Researcher: The most distinctive feature of this site is a tryptophan on the target's surface. The target is a bacterial response regulator, a signalling protein of a family typically switched by phosphorylation, and the sequence may cover only one domain. The binder is an antibody Fv. Residues are numbered sequentially along each chain.

Target: MIVEDELLLADHVTEAVHAMGLDPVGPVGTLEAAIALAETQHLDGALLDVRLRRGMRVYPVVEILWRRRIPFCFMTAYSDDQIEGMPAEAVLRKPLALPALHQAVQALLDQ

Starting heavy and light chains: VH: QVQLVESGGGLIQPGGSLRLSCAVSGFTGGFSVMTWVRQAPGKGLEWVSVIFLDIMRNYADSVVGRFTISRDNSKNTLYLQMNSLRAEDTAVYYCASMVIDLPTGEIKSYWGQGTLVTVSS VL: DIQMTQSPSTLSASVGDRVTITCRASQSIDDYLAWYQQKPGKAPKLLIYDASKLASGVPSRFSGSGSGTEFTLTISSLQPDDFATYYCQQQYSINKITFGQGTKVDIK

Here is the predicted structure of the unmutated complex.
């Protein structure tokens, strides 16, 4: 599942996942759409922007994924304090280089 | 392997402040939910606060505005800052962790031994 | 908030008895329920997660059942080591994790 509200980045991540031979779910850019997918879809992993539009945080989606035992990785800006309390391997810093994105997706699937 | 050790409890007067610490060792990656849970003498378990991935913090209504949960990953330590303490805050305070073992889906639960906080004149 | 209500508050039973403890949630929590055992002066110990799954190292005489709003912990043959207080905990919403009020099991 891909949760990102910036269209160009969402398309970039989606294309990269597809190029790895995987089936992308989403992308979605709103909290409500992400909740709906996280509750209903069969998911092997998720890539989540830490912040959504209007400063809304993605944590309600994270709660669902944690409850469902679905592994996830955050996409965040380097300047955000959001990296505190997170394992380094669970965080991708923007701007997203393709090798780092590929490695993160592979780590999710190797769970 | 995983060990949680609370410290910082003691006797304090009403209106005082204490900072509890929970040293975490043996913790292996993944996403954990860290909590503070208290138990007044002869009473049941009461959830106090939660921190999840530094993106979610919440508090029981009885402590909101007075208690603050925080985490220092460089020291692998969870904190509970308790301000404006009241007699009803007297309890053993436990630090607890819930961790999902993603390969198996098993929930593993880790608890410290507890630290006593007594709020009395 | 999701409220958890246990019954009974206390019970007395003999070694070898079948013991049943009930937990009710104020709203559906699917099967996201845990059971804990606590002995005096000690931290709680996880017995059951996901309503019915036995935690590692827990004796097979413990079992859990239920989904939605009603849940049961069963001890098939009570042992002296099972004298304790038992708590249910909802794990559906980790934003406010709530416990039942507890059930004390006294041995006659």
């Amino acid at each position: 599942m891909i949760v990102e509200d910036e269209l160009l980045l969402a398309d970039h991540v989606t294309e990269a996942v597809h190029a790895m031979g995987l089936d992308p779910v989403g992308p979605v850019g709103t909290l409500e759409a992400a909740i709906a997918l996280a509750e209903t879809q069969h998911l092997d992993g998720a890539l989540l922007d830490v912040r959504l539009r209007r400063g809304m945080r993605v944590y309600p989606v994270v709660e669902i994924l944690w409850r469902r035992r679905i592994p996830f990785c955050f996409m965040t800006a380097y300047s955000d304090d959001q990296i505190e309390g997170m394992p380094a391997e669970a965080v991708l810093r923007k701007p997203l280089a393709l090798p780092a994105l590929h490695q993160a997706v592979q780590a999710l699937l190797d769970q | 392997q995983v060990q949680l050790v609370e410290s910082g409890g003691g006797l304090i007067q009403p209106g005082g402040s204490l900072r509890l610490s929970c040293a975490v060792s043996g913790f292996t990656g993944g996403f954990s939910v860290m909590t503070w849970v208290r138990q007044a003498p002869g009473k049941g378990l009461e959830w106090v606060s939660v921190i999840f991935l530094d993106i979610m913090r919440n508090y029981a209504d009885s402590v909101v505005g007075r208690f603050t949960i925080s985490r220092d990953n460089s020291k692998n330590t969870l904190y509970l800052q308790m301000n404006s303490l009241r007699a009803e805050d007297t309890a053993v305070y436990y630090c607890a962790s819930m961790v999902i073992d993603l390969p198996t889906g098993e929930i593993k639960s880790y608890w410290g031994q507890g630290t006593l906080v007594t709020v009395s004149s | 908030d999701i409220q958890m209500t246990q019954s009974p508050s206390t019970l007395s039973a003999s070694v070898g008895d079948r013991v049943t403890i009930t937990c009710r949630a104020s709203q559906s929590i699917d099967d996201y329920l845990a059971w804990y055992q606590q002995k005096p002066g000690k931290a709680p110990k996880l017995l059951i997660y996901d309503a019915s799954k036995l935690a590692s190292g827990v004796p097979s005489r413990f079992s859990g059942s239920g989904s939605g709003t009603e849940f049961t912990l069963t001890i098939s043959s009570l042992q002296p080591d099972d004298f304790a207080t038992y708590y249910c905990q909802q794990q559906y919403s980790i934003n406010k994790i709530t416990f039942g009020q507890g059930t004390k099991v006294d041995i006659k």

What surrounds that tryptophan?

Modeller: It is W66, in a helix with Y59, V62, E63 and R67. Beside it lie R69, the strand residues F72 and F74, and a loop containing E84, G85 and M86. So the site mixes greasy, aromatic and charged patches. Structures and effects alike are computed, the effects from scores of the modelled interface; nothing here is measured in an experiment.

Researcher: Start with light-chain N95F, in CDR-L3. What does the asparagine do?

Modeller: N95 makes only a backbone hydrogen bond to the target's E63. With the edit, the design is a better predicted binder, and N95F is carried into the parent sequence. F95 keeps that bond and also rests against Y59, V62 and E63. The likely gain is aromatic, nonpolar surface against Y59 and V62, although the whole pose shifts too.

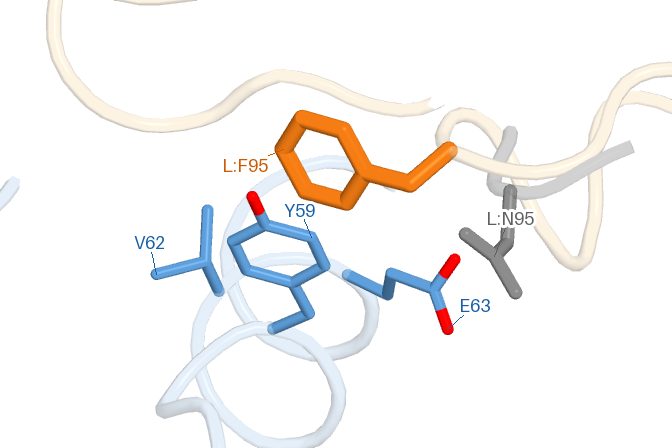
Light-chain N95F beside target residues Y59, V62 and E63, with the old side chain in gray, the new one in orange and the target in blue. Throughout, dashed lines are the polar contacts of just the one model drawn; the discussion ignores those that don't recur across predictions.

Researcher: Next, heavy-chain I55L in CDR-H2, which keeps the side chain greasy.

Modeller: In the parent sequence, I55 touches the target's F74 and M86. The edit is predicted to be neutral, so isoleucine stays. L55 holds F74 and swaps M86 for Y78, while neighbouring heavy-chain L53 loses F72 and D54 loses G85. One nonpolar side chain replaces another of equal size, which may be why little changes.

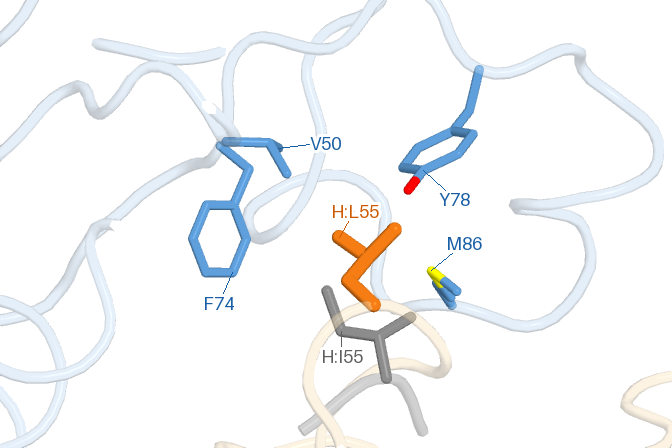
Heavy-chain I55L with target residues V50, F74, Y78 and M86.

Researcher: Now two edits together: heavy-chain I107Y in CDR-H3 and light-chain Y92L in CDR-L3.

Modeller: I107 lies against the target's R69. Y92 lies against R67 and hydrogen-bonds to it through both backbone and side chain. Together the edits are predicted to impair binding severely, and neither is kept. The model gives no reliable placement for either new residue, so new contacts can't be read. Leucine cannot replace tyrosine's side-chain hydrogen bond, which may contribute, but the pair doesn't show which edit does the harm.

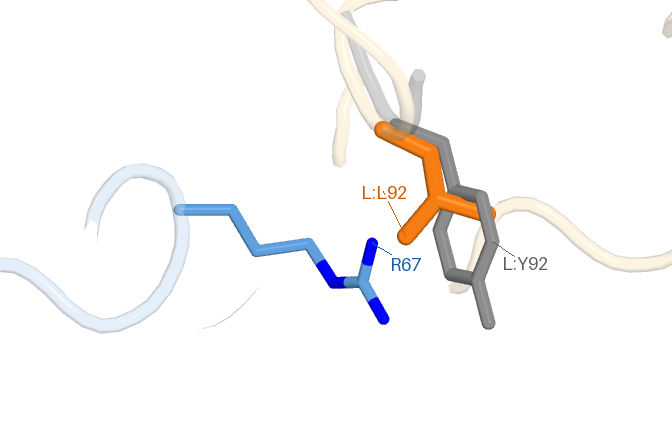
Light-chain Y92L laid onto the earlier design's pose, with target residue R67.

Researcher: Another pair: heavy-chain F31Y in CDR-H1 with light-chain F95T.

Modeller: F31 rests on the target's F72, and F95 covers Y59, V62 and E63. Computed binding stays about level, so the parent sequence is unchanged. Y31 touches P71 and F72 and hydrogen-bonds to the backbone of F72; its own backbone bonds to W66. T95 hydrogen-bonds to E63 but gives up Y59 and V62. A polar gain at one position may offset a nonpolar loss at the other, though the pair can't prove it.

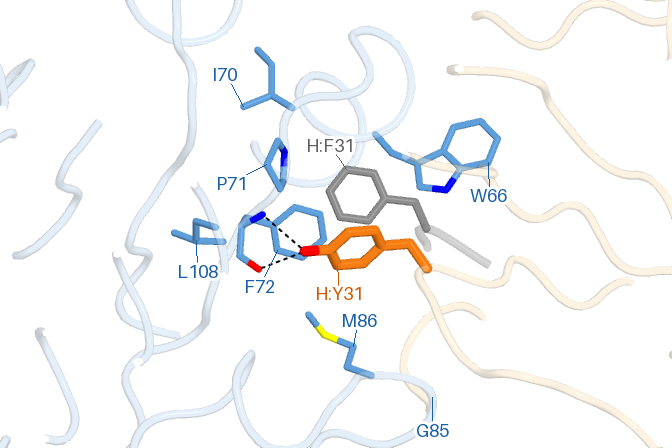
Heavy-chain F31Y with target residues W66, I70, P71, F72, G85, M86 and L108.

Researcher: What about light-chain Y32Q in CDR-L1 together with light-chain F95R?

Modeller: Y32 sits against the target's R67, and F95 has the same contacts as before. This design is a much poorer predicted binder, and both edits are dropped. Neither new side chain is placed with confidence. Both edits replace an aromatic ring with a polar or charged group, a plausible cause, but their shares can't be separated.

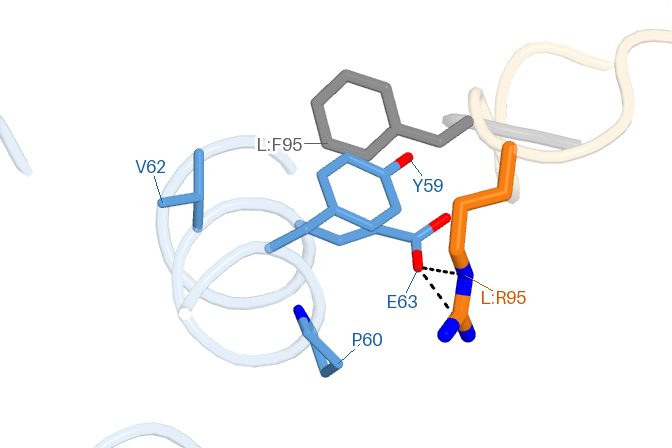
Light-chain F95R with target residues Y59, P60, V62 and E63.

Researcher: Heavy-chain F31Y again, this time with heavy-chain D54N in CDR-H2.

Modeller: F31 touches the target's F72, and D54 touches G85. The pair is predicted to improve binding, and both edits join the parent sequence. Y31 keeps F72, adds E89 and A90, and hydrogen-bonds to E89 and the backbone of F72. N54 stays on G85 and hydrogen-bonds to its backbone. Asparagine also removes a negative charge near the target's E84, which may help, but the credit belongs to the pair.

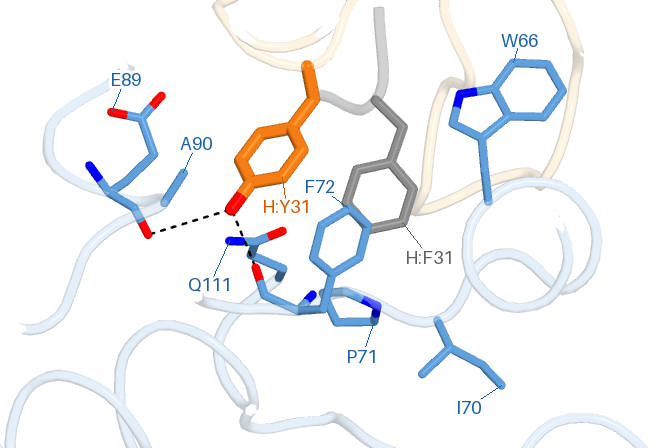
Heavy-chain F31Y with target residues W66, I70, P71, F72, E89, A90 and Q111.

Researcher: If charge matters there, consider heavy-chain N54K.

Modeller: N54 holds G85 by contact and by a side-chain hydrogen bond to its backbone. The lysine is predicted to be neutral, and N54 remains. K54 hydrogen-bonds to the backbone of E84 and touches M86 instead. Elsewhere, heavy-chain I107 gains W66 and Y31 loses its packing against E89. A positive charge suits the acidic E84, but perhaps only enough to pay for the lost G85 contacts.

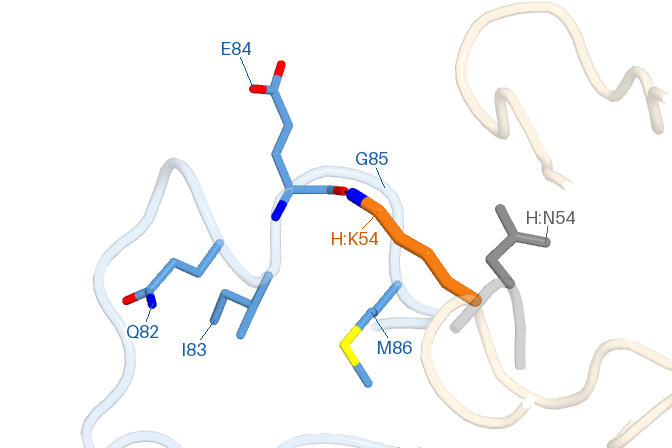
Heavy-chain N54K with target residues Q82, I83, E84, G85 and M86.

Researcher: Heavy-chain F52W, also in CDR-H2, puts a larger aromatic near W66.

Modeller: F52 already covers the target's V62, W66 and F72. Computed binding goes down with tryptophan, so phenylalanine stays. W52 reaches the same three residues, while N54 loses its hydrogen bond to G85. The extra bulk may disturb its surroundings without earning a new contact.

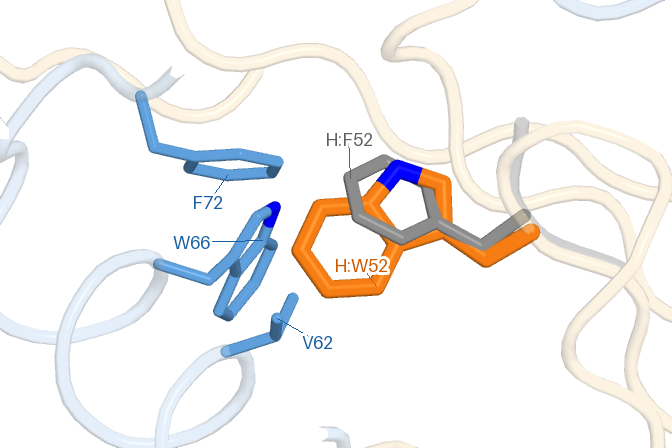
Heavy-chain F52W with target residues V62, W66 and F72.

Researcher: Light-chain S93R in CDR-L3 places a positive charge near E63.

Modeller: S93 makes a hydrogen bond to that glutamate. The edit leaves predicted binding about the same, and serine is retained. R93 does form a salt bridge with E63, as opposite charges would suggest. However, heavy-chain Y31 loses E89 and N54 loses its bond to G85, which may cancel the benefit.

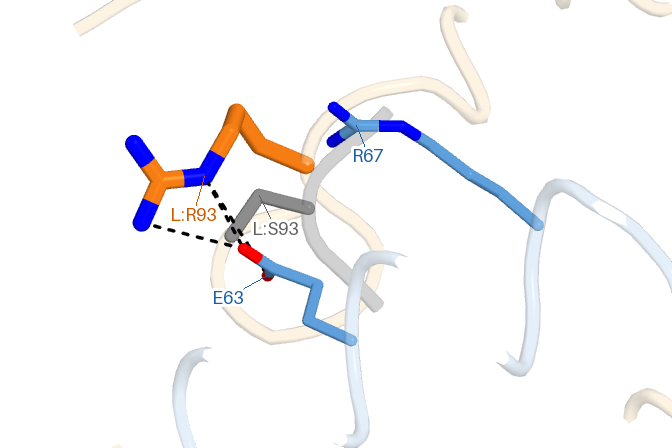
Light-chain S93R with target residues E63 and R67.

Researcher: Back to heavy-chain position 55, now with I55V.

Modeller: In this parent sequence, I55 touches only M86 on the target. Valine is predicted to be beneficial, and V55 is carried forward. It touches M86 just as isoleucine does, so the contacts don't explain the gain. A slightly smaller side chain may simply fit better here.

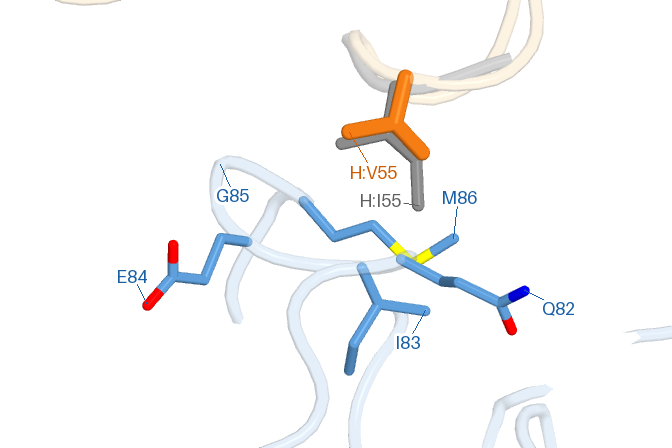
Heavy-chain I55V with target residues Q82, I83, E84, G85 and M86.

Researcher: Heavy-chain G105K gives a bare CDR-H3 position a long, charged side chain.

Modeller: G105 offers the target's R69 a backbone hydrogen bond. The lysine design is a poorer predicted binder, and glycine stays. K105 keeps that bond, adds a side-chain hydrogen bond to the backbone of R69 and lies against it. More contact doesn't help here, perhaps because two positive side chains are brought together.

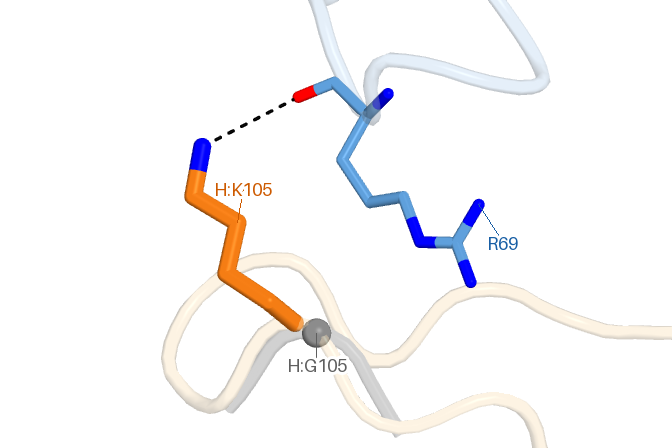
Heavy-chain G105K with target residue R69.

Researcher: Two conservative edits at once: heavy-chain L102I in CDR-H3 and light-chain I94V in CDR-L3.

Modeller: L102 touches the target's R69 and Q111. I94 touches W66 and makes a backbone hydrogen bond to E63. Despite their modest look, the edits together are predicted to be strongly deleterious, and the parent sequence keeps both original residues. I102 loses R69 but holds Q111; V94 keeps both its interactions. Heavy-chain L53 also loses M86, and M56 loses F74. Those losses fit the direction, but they hardly account for so large a drop, and the blame can't be divided.

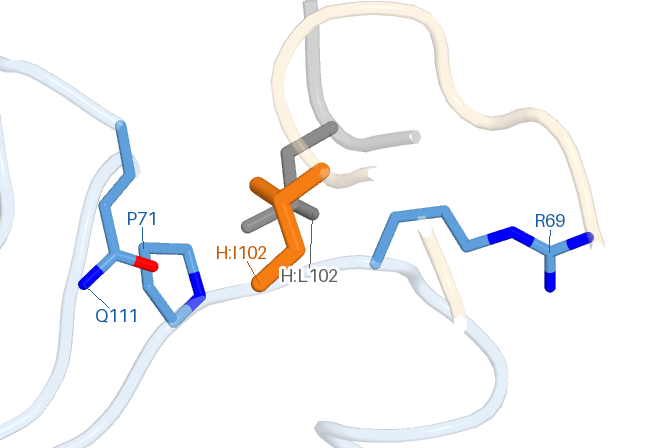
Heavy-chain L102I with target residues R69, P71 and Q111.

Researcher: Heavy-chain M56I, in CDR-H2?

Modeller: M56 spans the target's Y59, V62 and F74. Isoleucine is predicted to impair binding, so methionine stays. I56 keeps Y59 and V62 but not F74, and the hydrogen bonds from N54 to G85 and from the backbone of heavy-chain R57 to Y59 disappear. The shorter side chain probably covers less of this greasy patch.

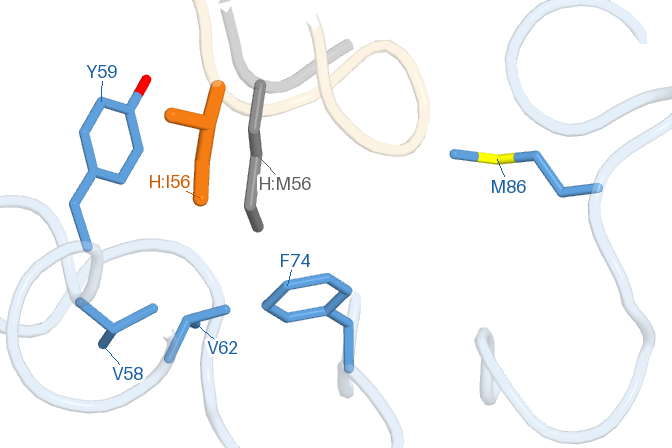
Heavy-chain M56I with target residues V58, Y59, V62, F74 and M86.

Researcher: And heavy-chain M98L in CDR-H3, another swap for methionine?

Modeller: M98 rests on W66. Leucine makes a poorer predicted binder, and M98 is kept. L98 still touches W66, so the listed contacts don't account for the decline.

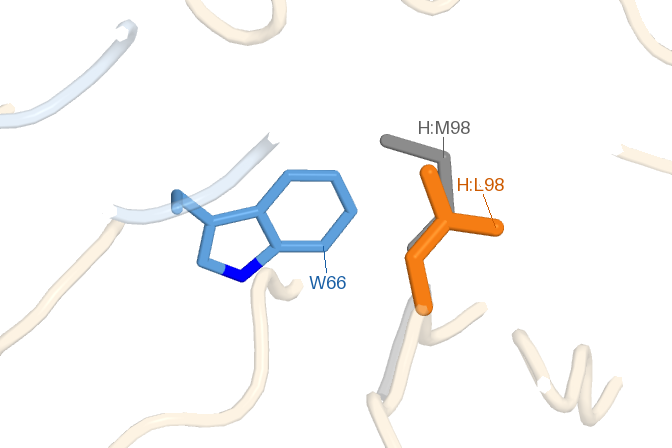
Heavy-chain M98L with target residue W66.

Researcher: Heavy-chain V33L, in CDR-H1, enlarges another neighbour of W66.

Modeller: V33 sits directly against that tryptophan. The edit is predicted to be deleterious, and valine remains. L33 has no steady contact with the target; L53 loses M86, and light-chain Y92 loses its side-chain hydrogen bond to R67. The larger side chain probably doesn't fit where valine does.

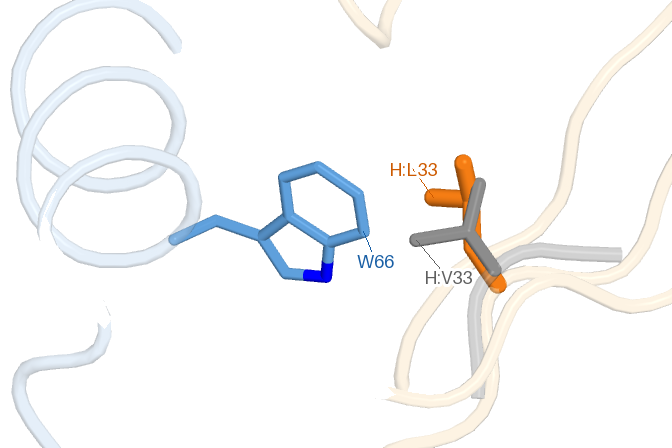
Heavy-chain V33L with target residue W66.

Researcher: Which design stands as the best overall?

Modeller: The one carrying light-chain N95F and heavy-chain F31Y, D54N and I55V. It is a far better predicted binder than the start, though its modelled interface earns only moderate confidence.

Final heavy and light chains: VH: QVQLVESGGGLIQPGGSLRLSCAVSGFTGGYSVMTWVRQAPGKGLEWVSVIFLNVMRNYADSVVGRFTISRDNSKNTLYLQMNSLRAEDTAVYYCASMVIDLPTGEIKSYWGQGTLVTVSS VL: DIQMTQSPSTLSASVGDRVTITCRASQSIDDYLAWYQQKPGKAPKLLIYDASKLASGVPSRFSGSGSGTEFTLTISSLQPDDFATYYCQQQYSIFKITFGQGTKVDIK

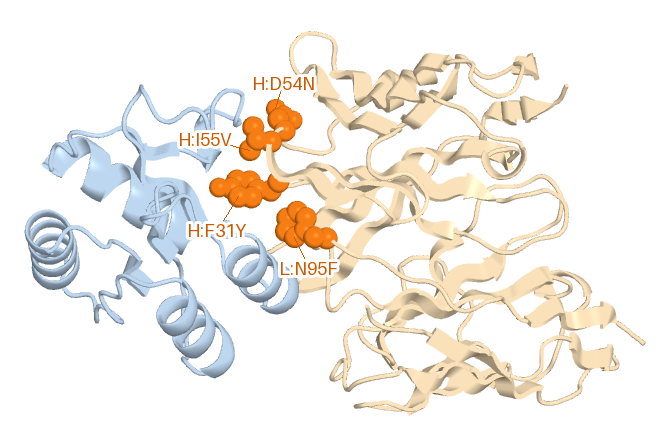
The whole final complex, with the target in pale blue, the binder in pale orange and the side chains that differ from the start as orange spheres.

Researcher: What, then, does this target want from a binder?

Modeller: The predictions favor a close-fitting nonpolar surface around W66: heavy-chain V33, F52 and M98 each outrank the one larger or differently shaped replacement tried. Heavy-chain M56 serves the Y59, V62 and F74 patch better than isoleucine, and light-chain F95 adds an aromatic there. At heavy-chain 55, valine is favored over isoleucine, while leucine merely matches isoleucine.

Polar groups suit the edges. Heavy-chain Y31 and N54 reach the backbones of F72 and G85, though their benefit is shown only jointly. Lysine at 54 is tolerated, as is either serine or arginine at light-chain 93, facing E63. Near R69, light-chain D50 supplies a salt bridge that remains untested by any edit, and glycine is favored over lysine at heavy-chain 105.

What to avoid is added bulk beside W66 and added positive charge beside R69. Caution also applies to heavy-chain L102 and I107 and light-chain Y32, Y92 and I94: the paired edits touching them are predicted to be strongly harmful, but which member of each pair matters remains open.